# Designing a nanobody against O-acetyl-ADP-ribose deacetylase

The target is O-acetyl-ADP-ribose deacetylase from Enterobacter sp. Its site spans strands, helices and loops, mixing hydrophobic patches with charged side chains.

Target sequence: MKPQIEVVVGDITTMEVDVIVNAANPSLMGGGGVDGAIHRAAGPQLLEACKTVRQQQGECAPGHAVITIAGDLPAKAVIHAVGPVWQGGENHEARTLQDAYLNCLRLAAANGYKTLAFPAISTGVYGYPKAAAAEIAVDTVSEFLTRKPLPERVYFVCYDEENAQLYQRLLIQRGLTPDA

Starting nanobody: DVQLVESGGGLVQPGGSLRLSCAASGFTFIFYIMGWFRQAPGKEREFIGAISGSGGSTYYADSEQGRFTISRDNSKNTLYLQMNSLRPEDTAVYYCAKARSVTRYPADPSKYDYWGQGTLVTVSS

A model of the two together, with the target as the first chain:
Amino acid sequence: MKPQIEVVVGDITTMEVDVIVNAANPSLMGGGGVDGAIHRAAGPQLLEACKTVRQQQGECAPGHAVITIAGDLPAKAVIHAVGPVWQGGENHEARTLQDAYLNCLRLAAANGYKTLAFPAISTGVYGYPKAAAAEIAVDTVSEFLTRKPLPERVYFVCYDEENAQLYQRLLIQRGLTPDA
Amino acid sequence: DVQLVESGGGLVQPGGSLRLSCAASGFTFIFYIMGWFRQAPGKEREFIGAISGSGGSTYYADSEQGRFTISRDNSKNTLYLQMNSLRPEDTAVYYCAKARSVTRYPADPSKYDYWGQGTLVTVSS
Repeated sequence: MKPQIEVVVGDITTMEVDVIVNAANPSLMGGGGVDGAIHRAAGPQLLEACKTVRQQQGECAPGHAVITIAGDLPAKAVIHAVGPVWQGGENHEARTLQDAYLNCLRLAAANGYKTLAFPAISTGVYGYPKAAAAEIAVDTVSEFLTRKPLPERVYFVCYDEENAQLYQRLLIQRGLTPDA
Repeated sequence: DVQLVESGGGLVQPGGSLRLSCAASGFTFIFYIMGWFRQAPGKEREFIGAISGSGGSTYYADSEQGRFTISRDNSKNTLYLQMNSLRPEDTAVYYCAKARSVTRYPADPSKYDYWGQGTLVTVSS
């Protein structure tokens, strides 16, 4: 079945989906950027859930993900994914970023979630080159959705239209857009 | 500036068909859910249907009985509403609207941040 992938411009905290993915740091204790926006919108319940995960299993290493409640977000759950810090590409950053996306998809599938929204992972302060990260995101998600029944639909949520056009061009190039 | 311009309205006899268009500009059309609404005189705005940015998903009002089809042509930045088997009760001003974000509640007008000026459809008995 053809993968169902959408690119949207907007605020990920307003997405009414089953799962919102947070671009988290290993501490799981919040931060700036999309992580900060997600914590602010979800309310304090999200941080308390992250503290519980931290107490049970320690930090979330790069390439890994954990799932929590969504608090006040319009989602059923949040998946906190930790991408790599960009160090030039010779420290397995591409594989680590791929693993972050894969682990989000596996958690969503294992919990029966149909719709999932991704922010850009590692392309903010972590410095991953945006075009390379988008290729990994699109290829990882499309490959997974081709082989697995869940999630049924994935959104790439971009802050601005320039990034959205990058993701959209990649989908077009790979024949991943709907036929009319 | 975001602009939505409906066209294709007019006078049609009961049982007839009409295709409405909505030309979009000022934003990247493919990235946004679009909706159709209508409003008869003295009534509240009524949801007809919505379509995802890619066109891969559609949603119709529960009261809709399969007479209307929403579609989009992202190469032309145009949203369409095909209306068949028209009845006098379908007389209304028809509006296209741009959603603010992905929503589970596309029938809720508060989910839409830009609206067209509307096109009048009159179904004469």

All structures and binding outcomes here come from computational prediction, and none has been measured experimentally. Each round alters the reference, the best nanobody so far, and is compared with it. Numbering is sequential along each chain, not by an antibody scheme.

## The CDR1 and CDR2 loops

Q: In round 1, what follows from Thr28 to Asn and Phe31 to Asn in CDR1? Thr28 hydrogen-bonds to target Glu161, while Phe31 rests against target Val7, Val9, Ala164, Gln165 and Gln168.

A: The pair is predicted to be strongly deleterious, leaving no reliable binding pose. Losing aromatic cover over a hydrophobic patch is a plausible cause, though neither substitution is isolated.

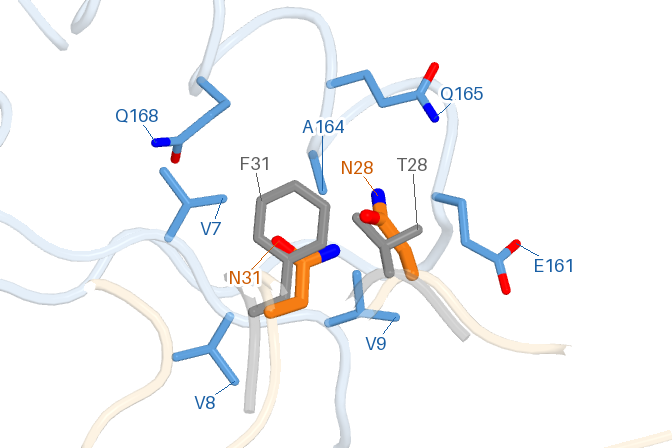
Thr28 to Asn and Phe31 to Asn (old side chains gray, new orange) near target Val7, Val9 and Glu161 (blue). Each close-up shows one of several predicted models, with close polar atoms joined by dashes; some don't hold up in repeat predictions, and the text doesn't count them.

Q: What about Gly55 to Leu in CDR2, where glycine makes no lasting contact?

A: This is predicted to be beneficial and becomes the reference. Leucine lies against target Gln4, Ile5, Glu6, Arg153 and Pro178, probably burying surface that glycine cannot reach.

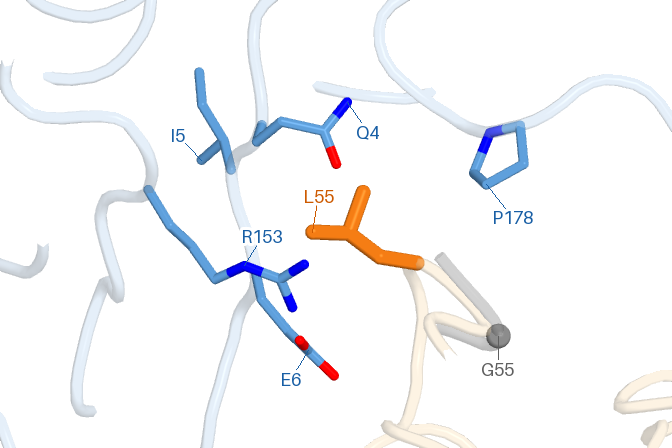
Gly55 to Leu near target Gln4, Ile5 and Pro178, with the old binder overlaid on the new pose.

## The rim and the hydrophobic patch

Q: How do Tyr105 to Lys and Ala107 to Ser fare in CDR3? Tyr105 only grazes target Glu16, and Ala107 has no regular partner.

A: They are predicted to be beneficial, and both carry forward. Neither gains a contact, so the interface does not explain the improvement.

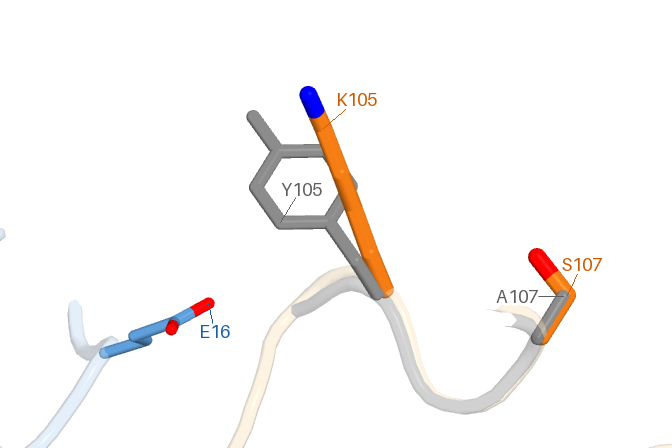
Tyr105 to Lys and Ala107 to Ser, with target Glu16.

Q: What happens with Phe31 to Tyr and Ser54 to Ala? Phe31 covers the patch around target Val7, and Ser54's backbone bonds to target Glu6.

A: The prediction is strongly deleterious. Tyr31 hydrogen-bonds to target Gln165's backbone but leaves Gln168, while Ala54 keeps its backbone bond. Accommodating the new hydroxyl may shift CDR1, although either substitution could be responsible.

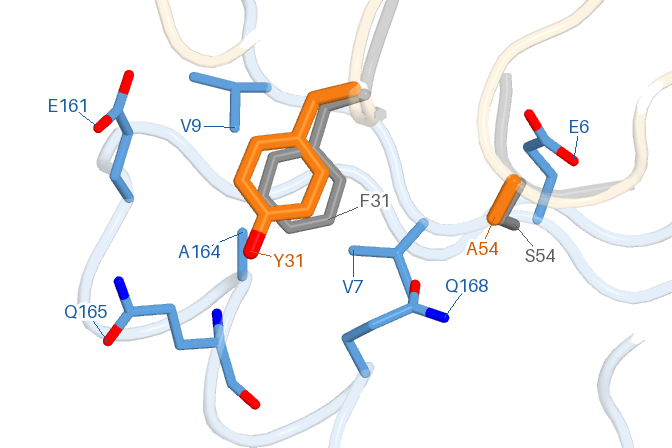
Phe31 to Tyr and Ser54 to Ala near target Glu6, Val7 and Gln165.

## CDR3 and the target's Glu16 loop

Q: What does Arg104 to Asn do in round 5? Arginine contacts target Glu16 and hydrogen-bonds to the backbones of target Val17 and Pro74.

A: It is predicted to be deleterious. Asparagine retains only the Glu16 contacts, presumably being too short to reach the others.

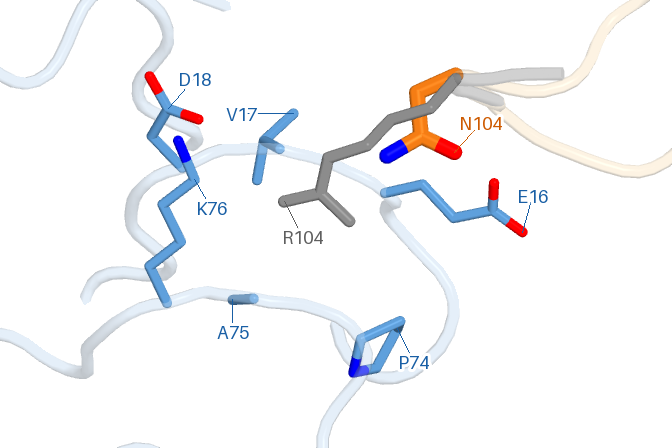
Arg104 to Asn near target Glu16, Val17 and Pro74.

Q: And Val102 to Tyr? Valine nestles against target Met15 and Tyr155 and pairs backbone to backbone with target Glu16.

A: A strongly deleterious effect is predicted. Tyrosine adds contact with target Val8 and a hydrogen bond to Tyr155, but the backbone pairing disappears. Its bulk likely pushes the main chains apart.

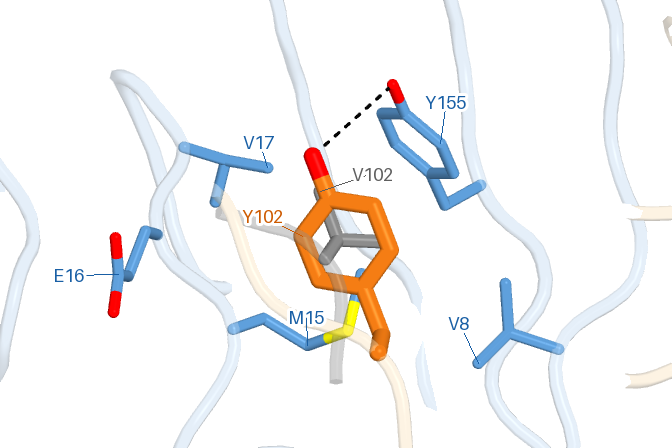
Val102 to Tyr near target Val8, Met15 and Tyr155.

Q: What comes of Thr103 to Lys with Lys111 to Asn? Both original residues engage target Glu16, by a hydrogen bond and a salt bridge respectively.

A: Together they are predicted to be strongly deleterious, and the nanobody cannot be confidently placed. The new lysine apparently cannot replace two well-positioned partners of that glutamate.

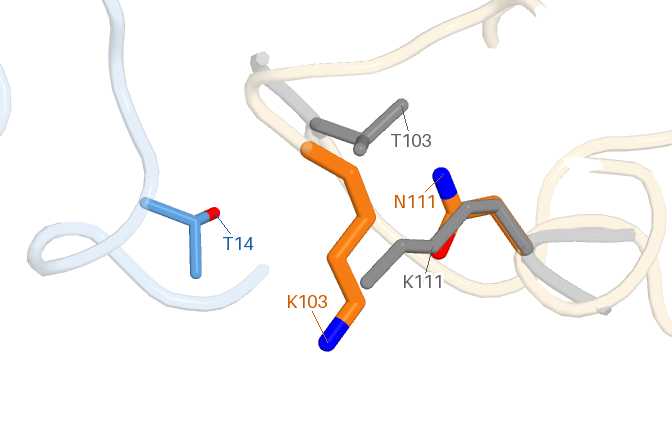
Thr103 to Lys and Lys111 to Asn, with target Thr14 and the old binder overlaid on the new pose.

## The target's strands and their surroundings

Q: In round 8, how do Gly53 to Arg and Leu55 to His fare? Gly53's backbone bonds to target Glu6, and Leu55 covers target Gln4, Ile5, Glu6 and Pro178.

A: They are predicted to be strongly deleterious. Arg53 forms a salt bridge with Glu6, but binder Ser52 and Ser54 lose their bonds to it, and His55 misses Gln4. The added charge pair may not compensate for a disturbed loop.

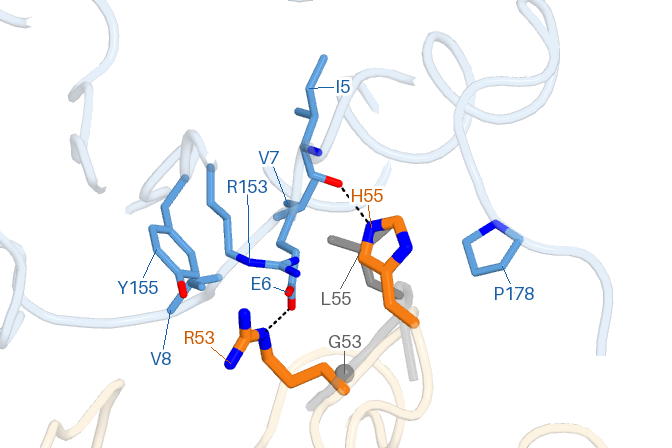
Gly53 to Arg and Leu55 to His near target Glu6, Tyr155 and Pro178.

Q: What about Ile33 to Glu in CDR1 and Ser57 to Thr in CDR2? Ile33 has no persistent contact, while Ser57 hydrogen-bonds to target Arg153.

A: Predicted to be slightly beneficial, both enter the reference. Thr57 keeps the bond, Glu33 finds no partner, and binder Leu55 gains a backbone bond to target Glu6. Subtle settling of CDR2 might account for this.

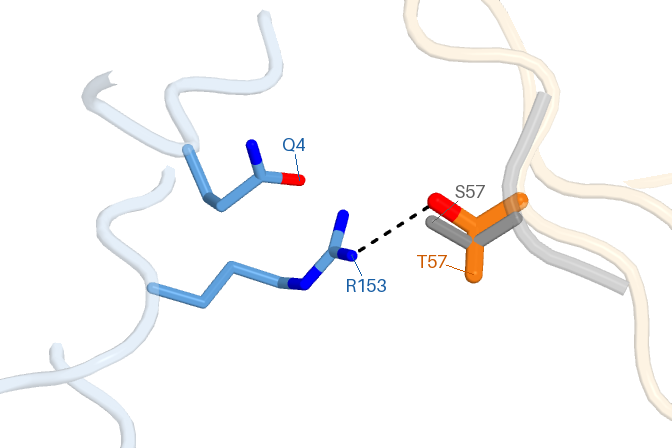
Ser57 to Thr near target Gln4 and Arg153.

Q: What follows from Gly53 to Asn with Val102 to Tyr? The original backbones bond to target Glu6 and Glu16 respectively.

A: The combination is predicted to be strongly deleterious, with no dependable pose. Tyr102 is already unfavorable alone, so the contribution of Asn53 is unclear.

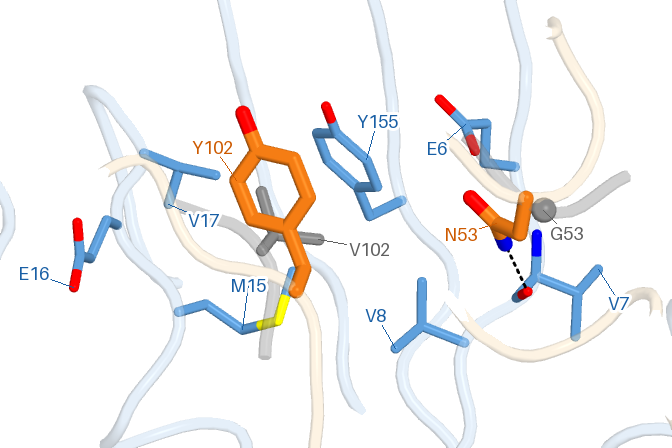
Gly53 to Asn and Val102 to Tyr near target Glu6, Met15 and Glu16.

Q: How about Leu55 to Ile and Lys105 to Phe? Leu55 spans target Gln4 through Glu6 and Pro178, while Lys105 just brushes target Glu16.

A: This round is predicted to be deleterious. Ile55 loses Pro178 and the backbone bond to Glu6, and Phe105 stays peripheral. Branching nearer the backbone may fit less well at position 55, though phenylalanine could also matter.

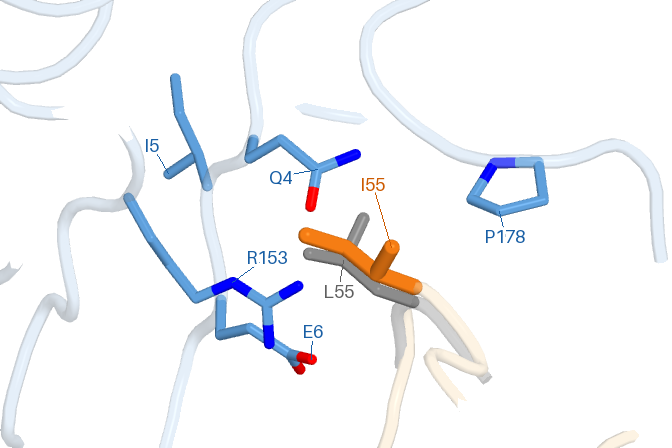
Leu55 to Ile near target Gln4, Glu6 and Pro178.

Q: What do Tyr32 to Leu and Ser52 to Asn bring? Tyr32 in CDR1 skims target Val9 and Glu161, and Ser52 in CDR2 hydrogen-bonds to target Glu6.

A: Their predicted effect is deleterious. Leu32 remains marginal and Asn52 still bonds to Glu6, but the backbones of binder Gly53 and Ser54 release it, suggesting that CDR2 shifts.

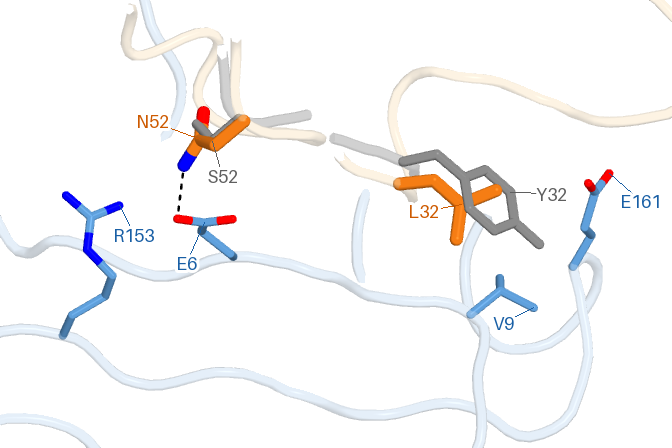
Tyr32 to Leu and Ser52 to Asn near target Glu6, Val9 and Glu161.

Q: In round 13, what happens with Leu55 to Gly and Val102 to Phe? Leu55 sits by target Ile5 and Pro178, and Val102 by target Met15 and Tyr155.

A: The pair is predicted to be strongly deleterious, and no convincing complex emerges. It removes a favorable leucine and probably crowds position 102, as tyrosine seems to.

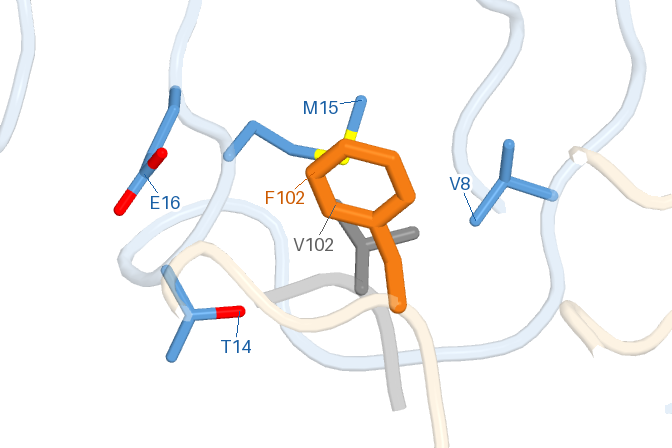
Val102 to Phe near target Val8, Met15 and Glu16, with the old binder overlaid on the new pose.

## Polar contacts across the site

Q: What about Thr28 to Arg and Lys111 to His? Thr28 hydrogen-bonds to target Glu161, and Lys111 forms a salt bridge with target Glu16.

A: These are predicted to be strongly deleterious. Arg28 stays on Glu161 and adds a bond to target Gln165, whereas His111 disengages. Mostly uncharged histidine is likely a poor stand-in for lysine, but the two effects are not separated.

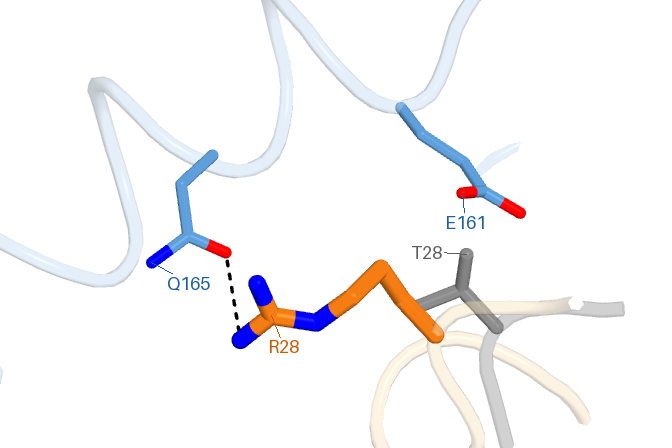
Thr28 to Arg near target Glu161 and Gln165.

Q: How does Ser52 to Tyr fare, given serine's hydrogen bond to target Glu6?

A: It is predicted to be deleterious. The ring leans on target Tyr155, while both this position and binder Gly53 lose their Glu6 bonds. As with asparagine, a larger side chain may displace the loop.

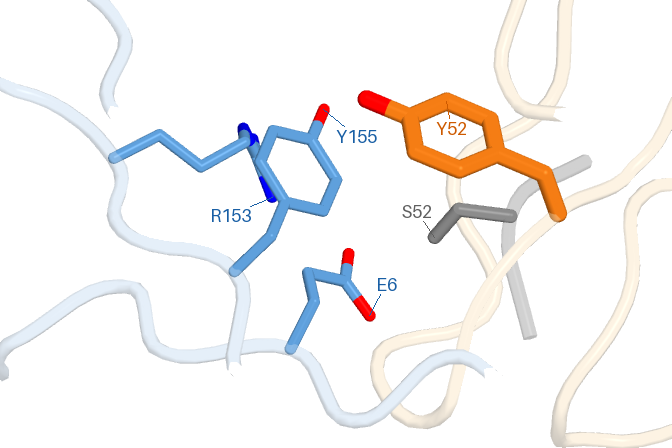
Ser52 to Tyr near target Glu6, Arg153 and Tyr155.

Q: What does Ser101 to Phe do in CDR3, where serine touches and hydrogen-bonds to target Thr14?

A: The substitution is predicted to be strongly deleterious. Phenylalanine meets target Gly10, Asp11 and Thr14 without that bond, and binder Val102 loses its backbone pairing with target Glu16. The ring probably levers CDR3 out of position.

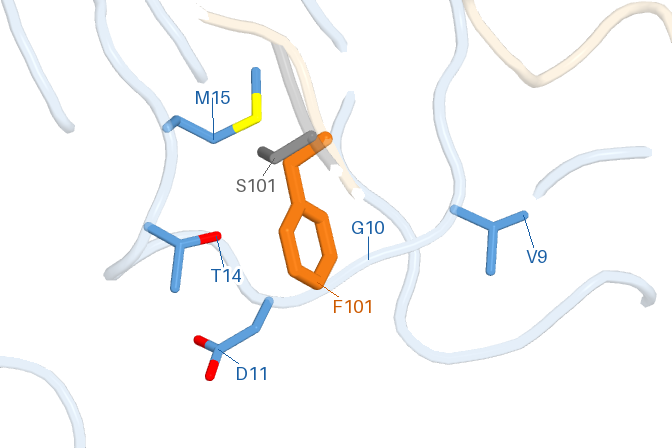
Ser101 to Phe near target Gly10, Asp11 and Thr14.

## The whole interface

The best design is the reference from round 9, carrying Ile33 to Glu, Gly55 to Leu, Ser57 to Thr, Tyr105 to Lys and Ala107 to Ser. It is predicted to be far better than the start, with moderate confidence in its interface.

Final nanobody: DVQLVESGGGLVQPGGSLRLSCAASGFTFIFYEMGWFRQAPGKEREFIGAISGSLGTTYYADSEQGRFTISRDNSKNTLYLQMNSLRPEDTAVYYCAKARSVTRKPSDPSKYDYWGQGTLVTVSS

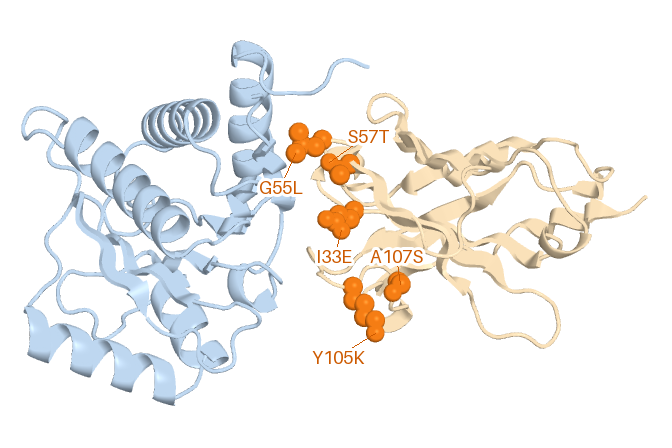
The final complex, with the target pale blue, the binder pale orange and substituted side chains as orange spheres.

The predictions favor a hydrophobic contact from each binder loop: Phe31 on target Val7 and Val9, Leu55 on target Ile5 and Pro178, and compact Val102 on target Met15 and Tyr155. Single substitutions support Leu55 and Val102, while the evidence for Phe31 comes from pairs.

Around these, they favor small hydroxyl side chains: binder Ser52 for target Glu6, Ser101 for target Thr14 and, less certainly, Thr28 and Thr57 for target Glu161 and Arg153. They also favor the long reach of binder Arg104 to the target backbone, and keeping binder Thr103 and Lys111 beside target Glu16.

They disfavor aromatic bulk at binder positions 52, 101 and 102. In these models, extra side-chain contacts generally fail to make up for lost backbone hydrogen bonds to target Glu6 and Glu16.